A binder at this site faces a mixed chemical problem. Aromatic rings, which favor burial, lie on helices among lysine and arginine side chains, whose charges need water or a polar partner, and a neighboring loop adds aliphatic and acidic groups. The target is a sigma-70-like protein from Dinghuibacter, possibly a single domain of it, and the binder is an antibody Fv.

Target sequence: MKERNTHLLDVADVPEDTLISLMKAGETKAYRYFFWEYADYVNTLAHSLLSNPEDAQVVMQQIMRDVWTKRKTSWLKAPLKPFLYREVYRQCQPFLEGKRRASLLGRLFRP

Starting design: VH: EVQLVESGGGLVQPGGSLRLSCAASGFTSSFKFDHWVRQAPGKGLEWVASIFSFIDSTSYADSVKGRFTISADTSKNTAYLQMNSLRAEDTAVYYCAREKKLYIAYWGQGTLVTVSS VL: DIQMTQSPSSLSASVGDRVTITCRASQSIGSWLAWYQQKPGKAPKLLIYSASSLQSGVPSRFSGSRSGTDFTLTISSLQPEDFATYYCQQNYDDTLTFGQGTKVEIK

Computed backbone of the complex, before any changes:
Amino acid sequence: MKERNTHLLDVADVPEDTLISLMKAGETKAYRYFFWEYADYVNTLAHSLLSNPEDAQVVMQQIMRDVWTKRKTSWLKAPLKPFLYREVYRQCQPFLEGKRRASLLGRLFRP
Amino acid sequence: EVQLVESGGGLVQPGGSLRLSCAASGFTSSFKFDHWVRQAPGKGLEWVASIFSFIDSTSYADSVKGRFTISADTSKNTAYLQMNSLRAEDTAVYYCAREKKLYIAYWGQGTLVTVSS
Amino acid sequence: DIQMTQSPSSLSASVGDRVTITCRASQSIGSWLAWYQQKPGKAPKLLIYSASSLQSGVPSRFSGSRSGTDFTLTISSLQPEDFATYYCQQNYDDTLTFGQGTKVEIK
């Protein structure tokens, strides 16, 4: 059967399990759809935690790359927004820990 | 103001090579979905190639497969089209274009490539 | 590959006329279709995406619709600035095929 089952449906709400299945199958258009639907959500969450737009972009880009590179593992799962929220929180921690350490050192060593 | 600017067009002999560049500026997003679309003189639009550099995904029109290579340098916010083994039928204005929400929404001014003896 | 067949190839109309341009896909593509306007010497401009969604900044006299594999661009009241060539483009698969274009001339 020739017709690829790349059924990025013409409805506004692609089912999350369908989207995940298509990404696991390597359908790059499914990933592009995912990127456009969720990248801003991820960036906004990271920015709210870090208050630095450059750091938020780093976190967002890493999470979005991880979704593609780990797409075939059980790590990527629905529901997507709670999953991404947890990943944002987890991947922001090194940046937050760095801020706390820098603030502490600044207080301890100011003239 | 968002802007796409093509460069690198010119006159080249059949069998020759040319590299087109597309410099992007004013975009707030760091990710890129870039396309090349060409238009032969007096003819319609023809899609040539696409790249989503974030995951190294590329696609090509059959008419250019094996001869053209699309690439991007995200640090320079620039896309490239390497054109090898050029033919007279590759003569066209080449537009770079950027996608928004899966559809091409931003276009450059175009650069003319002429393949002639 | 998916073929996109536009009709008519060209048309002439007066200011105020309702203009309809059609595009037929050689297979089902859902609503994965865009319409572009191109004026002489200029780059194309996106008008309609997802078959019927109006791009920001595009006048409301432009509209798009779908019936199966048939897609329609309508200009409800043609204006002098609408003299241009119009292209449909499928975005269902990785080969982003354009229709051959429809030239609209103002009488």
């Amino acid at each position: 059967m020739k017709e690829r089952n790349t059924h990025l449906l013409d409805v506004a709400d692609v089912p999350e399990d369908t989207l995940i299945s298509l990404m696991k199958a390597g359908e790059t258009k499914a990933y592009r759809y995912f990127f456009w639907e969720y990248a801003d959500y991820v960036n906004t969450l990271a920015h709210s935690l870090l208050s630095n737009p450059e750091d938020a972009q780093v976190v967002m880009q890493q999470i979005m790359r991880d979704v593609w590179t780990k797409r075939k593992t059980s790590w990527l799962k629905a529901p997507l927004k709670p999953f991404l929220y947890r990943e944002v929180y987890r991947q922001c921690q090194p940046f937050l820990e760095g801020k706390r350490r820098a603030s502490l050192l600044g207080r301890l060593f100011r003239p | 103001e968002v802007q796409l600017v093509e460069s690198g067009g010119g006159l080249v002999q059949p069998g020759g090579s040319l590299r087109l560049s597309c410099a992007a500026s004013g975009f707030t997003s760091s990710f890129k979905f870039d396309h090349w679309v060409r238009q032969a003189p007096g003819k319609g639009l023809e899609w040539v190639a696409s790249i989503f550099s974030f995951i190294d995904s590329t696609s090509y029109a059959d008419s250019v497969k094996g001869r053209f290579t699309i690439s991007a340098d995200t640090s320079k916010n620039t896309a490239y089209l390497q054109m090898n083994s050029l033919r007279a039928e590759d003569t066209a204005v080449y537009y770079c274009a950027r996608e928004k929400k899966l559809y091409i929404a931003y276009w450059g001014q175009g650069t003319l490539v002429t393949v002639s003896s | 590959d998916i073929q996109m067949t536009q009709s008519p190839s060209s048309l002439s109309a007066s200011v105020g006329d309702r203009v309809t341009i059609t595009c037929r896909a050689s297979q089902s593509i859902g609503s994965w279709l865009a319409w572009y306007q191109q004026k002489p010497g200029k780059a194309p401009k996106l008008l309609i995406y997802s078959a019927s969604s109006l791009q920001s900044g595009v006048p409301s006299r432009f509209s798009g619709s779908r019936s199966g594999t048939d897609f329609t661009l309508t200009i409800s009241s043609l204006q002098p600035e609408d003299f241009a060539t119009y292209y449909c483009q499928q975005n269902y698969d990785d080969t982003l095929t354009f229709g051959q274009g429809t030239k609209v001339e103002i009488k």

All structures and binding outcomes here are computed predictions, and none is measured. Numbering runs sequentially along each chain, without an antibody numbering scheme. Binder residues are marked VH or VL, and unmarked residues belong to the target.

In the starting design, VH Phe31, Phe33, Phe52 and Phe54 gather around target Phe35 and its neighbors, while VH Glu99 forms a salt bridge with Arg32. VL meets Lys29 and the loop around Asp10. This design is the first lead.

## Variant 1: VH 57 and 101

For VH p.Ser57Met with VH p.Lys101Ser, the predicted binding outcome against the current lead is a loss. The methionine keeps the CDR-H2 contact with Thr28 and reaches Arg32, but VH Phe52 loses touch with that arginine. In CDR-H3, serine only grazes Trp36, against which the long lysine chain rested. Uncovering this indole may cost more than methionine supplies.

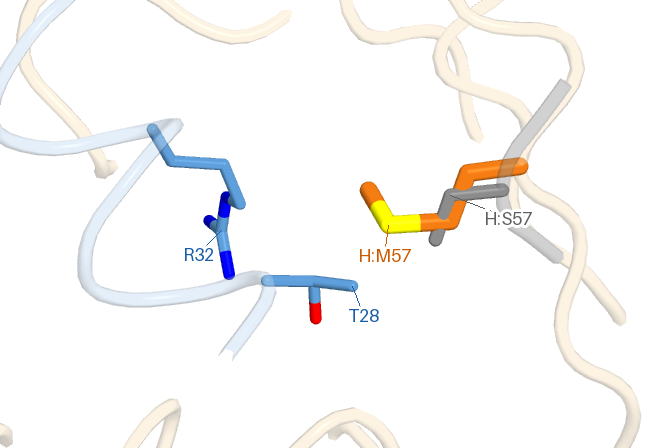
VH p.Ser57Met near Thr28 and Arg32, with the old side chain gray, the new one orange and target residues blue. These views use one predicted model apiece and draw its polar contacts as dashes; the text follows the consensus of the predictions, so the two can differ.

## Variant 2: VH 31 and 33

Our model suggests that VH p.Phe31Glu with VH p.Phe33Val enhances recognition of the target. Both CDR-H1 rings lay against Phe35 and Trp36. Glutamate retains only Trp36, and valine just brushes Arg32. The binder resettles, with VH Ser29 hydrogen-bonding to Gln57 and VH Ser30 to the Trp36 backbone. Less bulk may let the loop sit better, though neither mutation is isolated. Both are carried forward.

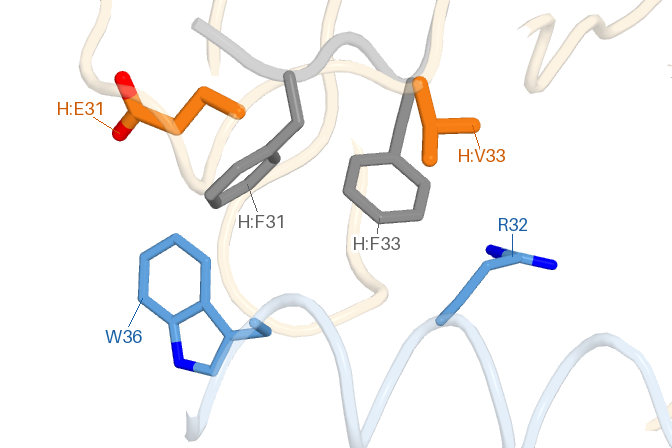
VH p.Phe31Glu and VH p.Phe33Val near Arg32 and Trp36, with the old binder laid onto the new pose.

## Variant 3: VH 52 and VL 93

With VH p.Phe52Asn and VL p.Asp93Ile, predicted binding deteriorates relative to the current lead. The CDR-H2 phenylalanine covered Tyr31, Arg32 and Phe35, whereas asparagine scarcely reaches Arg32. VL 93 loses its faint contact with Lys29, and the binder moves, breaking the new VH Ser29 and Ser30 hydrogen bonds. A neutral amide seems to offer little in exchange for the ring.

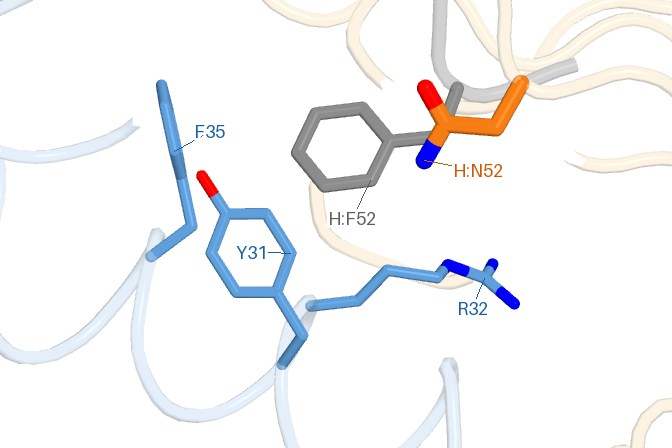
VH p.Phe52Asn beside Tyr31, Arg32 and Phe35.

## Variant 4: VH 30 and 102

One would expect the variant carrying VH p.Ser30Phe and VH p.Leu102Gly to bind more weakly than the current lead. In an altered pose, phenylalanine trades the serine's hold on Trp36 for Phe35, Gln57 and Met60. Glycine gives up the leucine's contacts with Arg32 and Tyr33, plausibly leaving a gap beneath CDR-H3 that the new ring cannot offset.

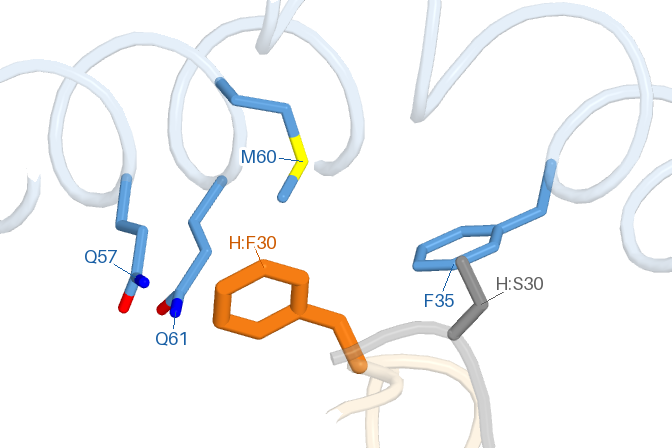
VH p.Ser30Phe among Phe35, Gln57, Met60 and Gln61, with the old binder laid onto the new pose.

## Variant 5: VH 55 and VL 92

The computed outcome for VH p.Ile55His with VL p.Tyr92Gly is a loss of binding against the current lead. Histidine keeps the isoleucine's contacts with Tyr31 and Trp68 but misses Thr28. In CDR-L3, glycine removes the ring that rested on His7 and only skims Thr6 and Lys29. Either reduction in contact could be responsible.

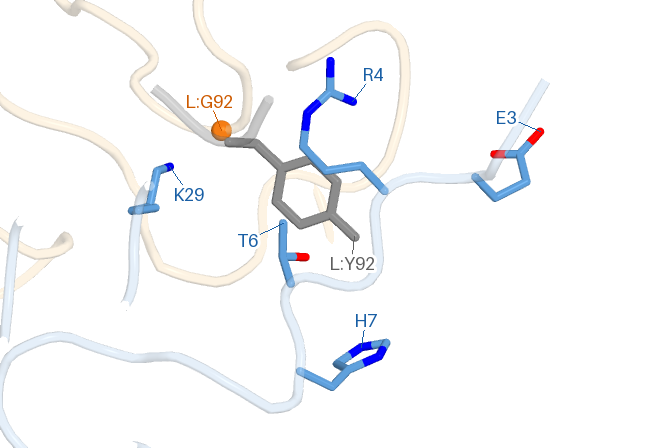
VL p.Tyr92Gly near Glu3, Arg4, Thr6, His7 and Lys29.

## Variant 6: VH 99

The model suggests that VH p.Glu99Lys greatly hinders recognition. The salt bridge from CDR-H3 to Arg32 gives way to two positive charges in close proximity, and VH Ser30 also lets go of Trp36. Because this mutation comes alone, it is strong evidence that the charge facing Arg32 matters.

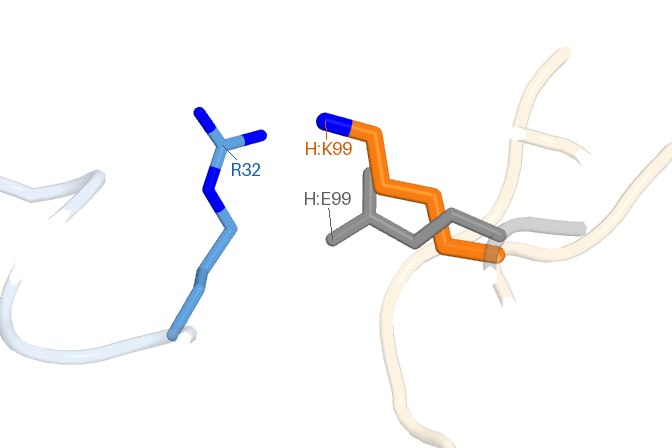
VH p.Glu99Lys facing Arg32.

## Variant 7: VH 30 and VL 31

With VH p.Ser30Gln and VL p.Ser31Glu, predicted binding persists essentially unchanged. As the binder repositions, glutamine leaves Trp36 to lie against Phe35 and hydrogen-bond to Asp40. The CDR-L1 glutamate replaces a backbone hydrogen bond to Asp10 with a like-charge encounter. A benefit and a penalty may cancel, or both may be small. The current lead stays.

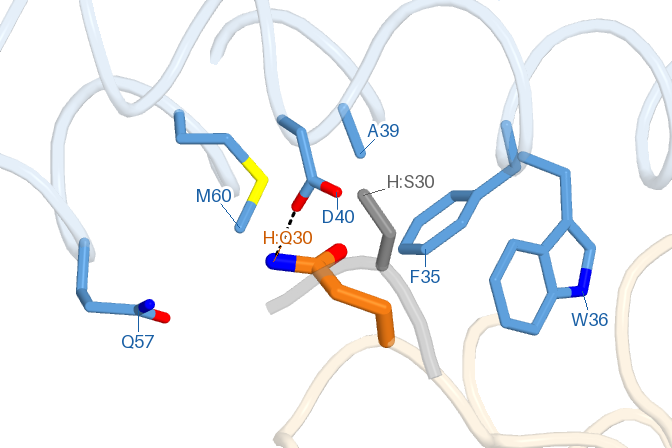
VH p.Ser30Gln near Phe35, Trp36, Asp40 and Met60.

## Variant 8: VH 31

One would expect the VH p.Glu31Tyr variant to bind more tightly than the current lead. Glutamate touched only Trp36, while tyrosine spans Arg32, Phe35 and Trp36. An aromatic face suits both neighboring rings and a flat guanidinium group, which probably explains the gain. VH Phe54 adds a backbone hydrogen bond to Arg65, although VH Ser29 and Ser30 lose their bonds to Gln57 and Trp36. The tyrosine is carried forward.

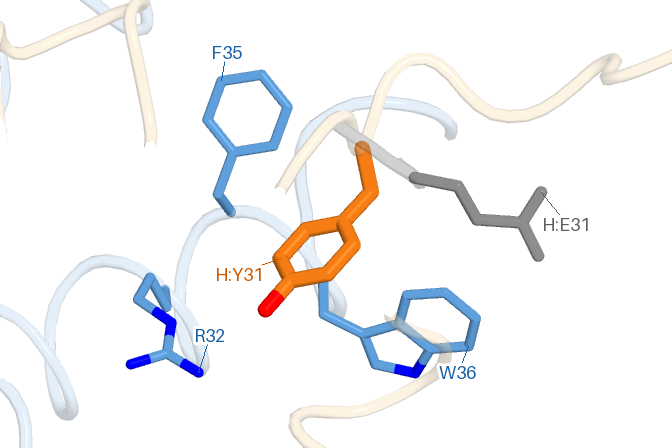
VH p.Glu31Tyr against Arg32, Phe35 and Trp36.

## Variant 9: VH 30

For VH p.Ser30Met, the predicted binding outcome is a wash. In the current lead, the serine touches Phe35 and hydrogen-bonds to Asp40. Methionine forfeits that polar anchoring but spreads across Phe35, Met60 and Gln61, apparently an even exchange. Serine is retained.

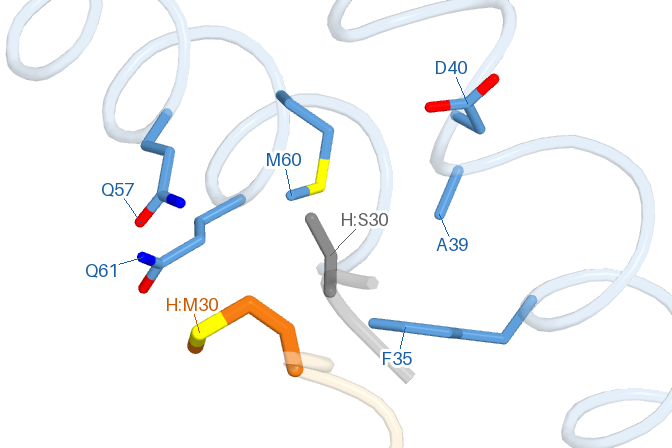
VH p.Ser30Met near Phe35, Asp40, Met60 and Gln61.

## Variant 10: VH 29 and 55

Our model suggests that VH p.Ser29Ile with VH p.Ile55Phe severely hinders recognition. Where serine made only glancing contacts, isoleucine meets Ala39, Asp40 and Met60, but VH Tyr31 comes away from Arg32 and Trp36. Phenylalanine at VH 55 misses Thr28, as histidine did. Added bulk at the margins may be displacing more valuable central contacts.

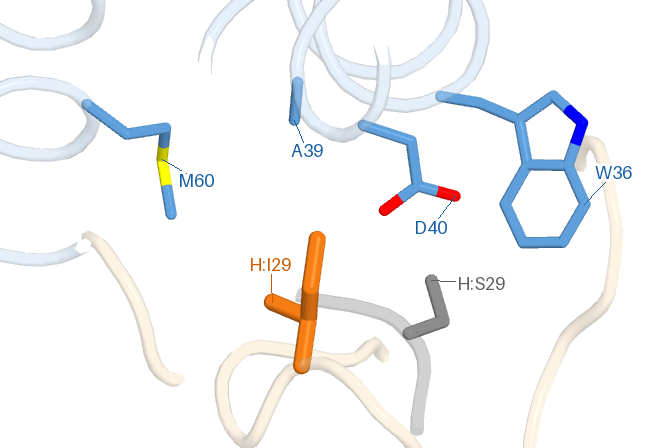
VH p.Ser29Ile near Trp36, Ala39, Asp40 and Met60.

## Variant 11: VH 30 and 102

With VH p.Ser30Arg and VH p.Leu102Gln, modelled binding deteriorates sharply. Arginine abandons Phe35 and Asp40 and hardly reaches Gln61. Glutamine keeps Tyr33 but loses the leucine's contacts with Lys29 and Arg32, whose hydrocarbon stems may prefer a nonpolar neighbor. The binder shifts, and VH Tyr31 again parts from Arg32 and Trp36.

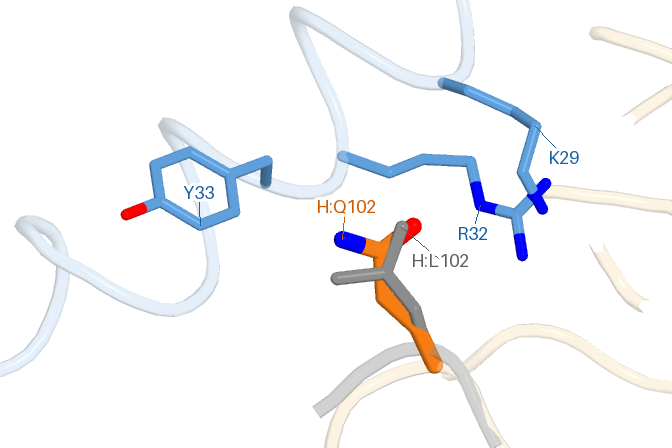
VH p.Leu102Gln beside Lys29, Arg32 and Tyr33.

## Variant 12: VH 30 and 31

One would expect VH p.Ser30Gly with VH p.Tyr31Arg to weaken binding relative to the current lead. Glycine makes no lasting contact, so the bonds to Asp40 disappear. Arginine keeps only Trp36 of the tyrosine's partners. A cation is probably a poor substitute so near Arg32, although the two effects cannot be separated.

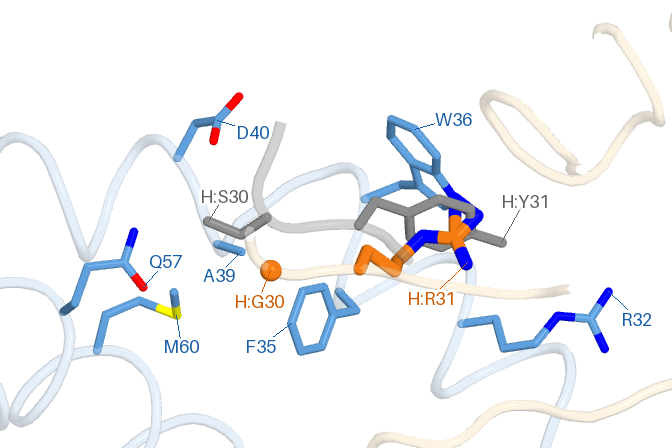
VH p.Tyr31Arg and VH p.Ser30Gly near Arg32, Phe35, Trp36 and Asp40.

## Variant 13: VH 29 and 31

The predicted outcome for VH p.Ser29Gly with VH p.Tyr31Phe is a loss of binding. Phenylalanine preserves the contacts with Phe35 and Trp36 but not Arg32, suggesting that the hydroxyl extends the ring's useful reach. Glycine removes only faint contacts with Trp36 and Asp40, yet could also loosen the loop.

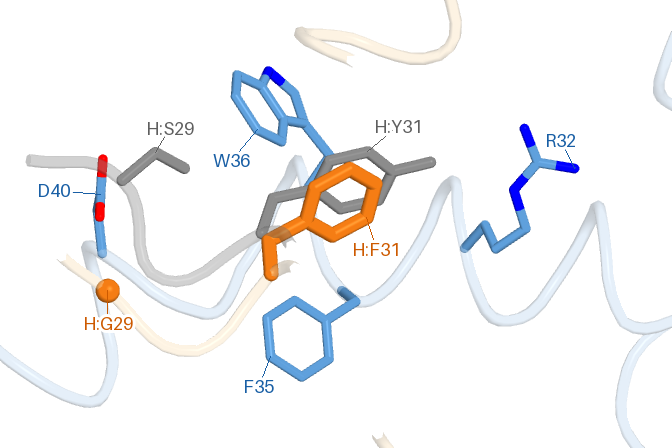
VH p.Tyr31Phe and VH p.Ser29Gly near Arg32, Phe35, Trp36 and Asp40.

## Variant 14: VH 29 and 52

The model suggests that VH p.Ser29His with VH p.Phe52Glu hinders recognition. Histidine settles against Trp36, while VH Ser30 trades a hydrogen bond to Asp40 for one to Gln61. Glutamate surrenders the phenylalanine's contacts with Tyr31 and Phe35 and lies along Arg32 without forming a salt bridge. The lost aromatic surface appears to go uncompensated.

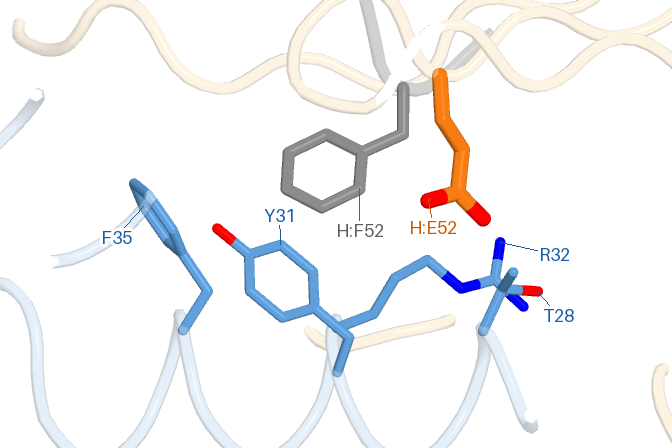
VH p.Phe52Glu near Thr28, Tyr31, Arg32 and Phe35.

## Variant 15: VH 33

With VH p.Val33Glu, predicted binding deteriorates relative to the current lead. Valine scarcely met Arg32, whereas glutamate lies against it and forms a salt bridge. However, VH Tyr31 loses Arg32 and Trp36, and VH Lys100 loses Trp36. The new ion pair seems to come at the expense of better contacts nearby.

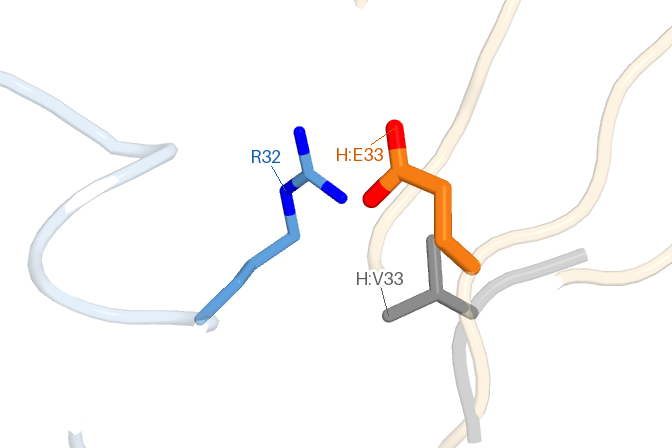
VH p.Val33Glu beside Arg32.

## Variant 16: VH 52 and 103

One would expect the variant carrying VH p.Phe52Asp and VH p.Tyr103Trp to bind more tightly than the current lead. Aspartate exchanges the ring's contacts for a salt bridge with Arg32, which neither asparagine nor glutamate achieved. The binder adjusts, bringing VH Tyr31 against target Tyr31 and VH Val33 against Arg32. Neither residue at VH 103 touches the target consistently, but an indirect contribution from tryptophan remains possible. Both mutations are carried forward.

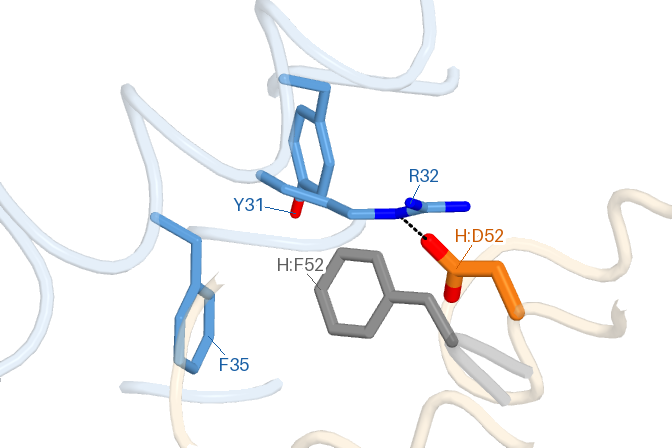
VH p.Phe52Asp near Tyr31, Arg32 and Phe35.

## Variant 17: VH 29 and 102

For VH p.Ser29Tyr with VH p.Leu102Tyr, the computed binding outcome is a loss. VH 29 trades a glancing contact with Trp36 for Met60. At VH 102, tyrosine keeps Arg32 and Trp36, drops Tyr33 and hydrogen-bonds to the Lys29 backbone. Meanwhile, VL Asn91 and VL Asp94 lose hydrogen bonds to Lys29 and Thr28, so the larger ring may be disturbing CDR-L3.

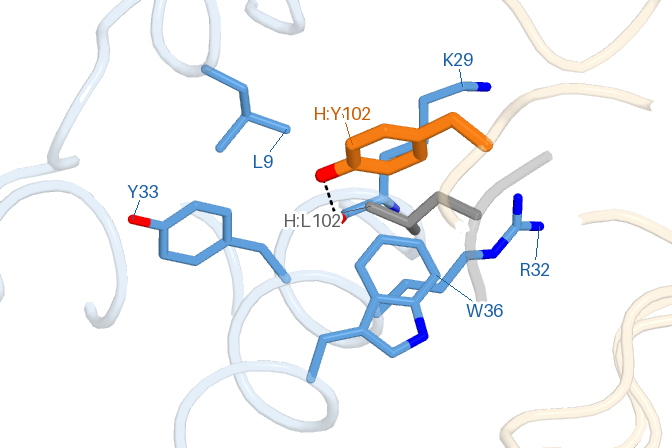
VH p.Leu102Tyr near Leu9, Lys29, Arg32, Tyr33 and Trp36.

## What the site asks of a binder

The best design overall is variant 16, which is predicted to bind far better than the start through a confidently modelled interface. Its net mutations, all in VH, are p.Phe31Tyr, p.Phe33Val, p.Phe52Asp and p.Tyr103Trp.

Final design: VH: EVQLVESGGGLVQPGGSLRLSCAASGFTSSYKVDHWVRQAPGKGLEWVASIDSFIDSTSYADSVKGRFTISADTSKNTAYLQMNSLRAEDTAVYYCAREKKLWIAYWGQGTLVTVSS VL: DIQMTQSPSSLSASVGDRVTITCRASQSIGSWLAWYQQKPGKAPKLLIYSASSLQSGVPSRFSGSRSGTDFTLTISSLQPEDFATYYCQQNYDDTLTFGQGTKVEIK

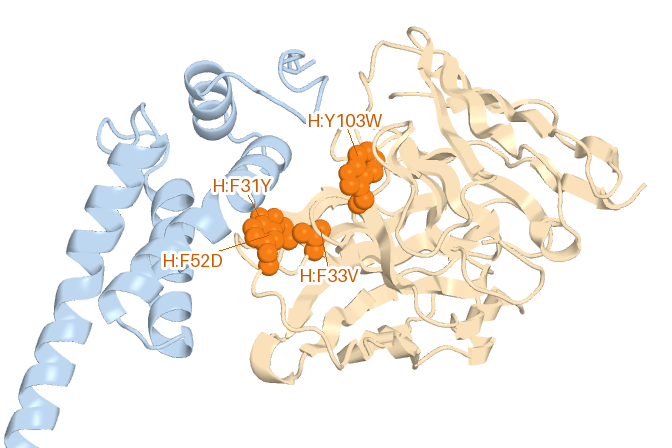
The whole final complex, with the target pale blue, the binder pale orange and side chains that differ from the start as orange spheres.

The predictions favor an interface organized around Arg32, with glutamate at VH 99 and a short carboxylate at VH 52 as its charge partners. They favor tyrosine at VH 31, spanning that arginine and the surrounding rings, with a small nonpolar residue beside it at VH 33. VH Ile55 covers Thr28, Tyr31 and Trp68, while VH Lys101 and Leu102 cover Trp36; all variants replacing these residues fare worse, though each carries a second mutation. VH Phe54 against the aromatic patch, VL Trp32 on the target's loop and VL Arg66 opposite Asp10 also carry the modelled interface, but are never varied.

VH 30 tolerates serine, methionine and apparently glutamine, while no variant replacing VH Ser29 matches its lead. The predictions argue against positive charge facing Arg32, against removing side chains that cover the helix, and against any new contact, even a salt bridge, that draws VH Tyr31 away from Arg32 and Trp36.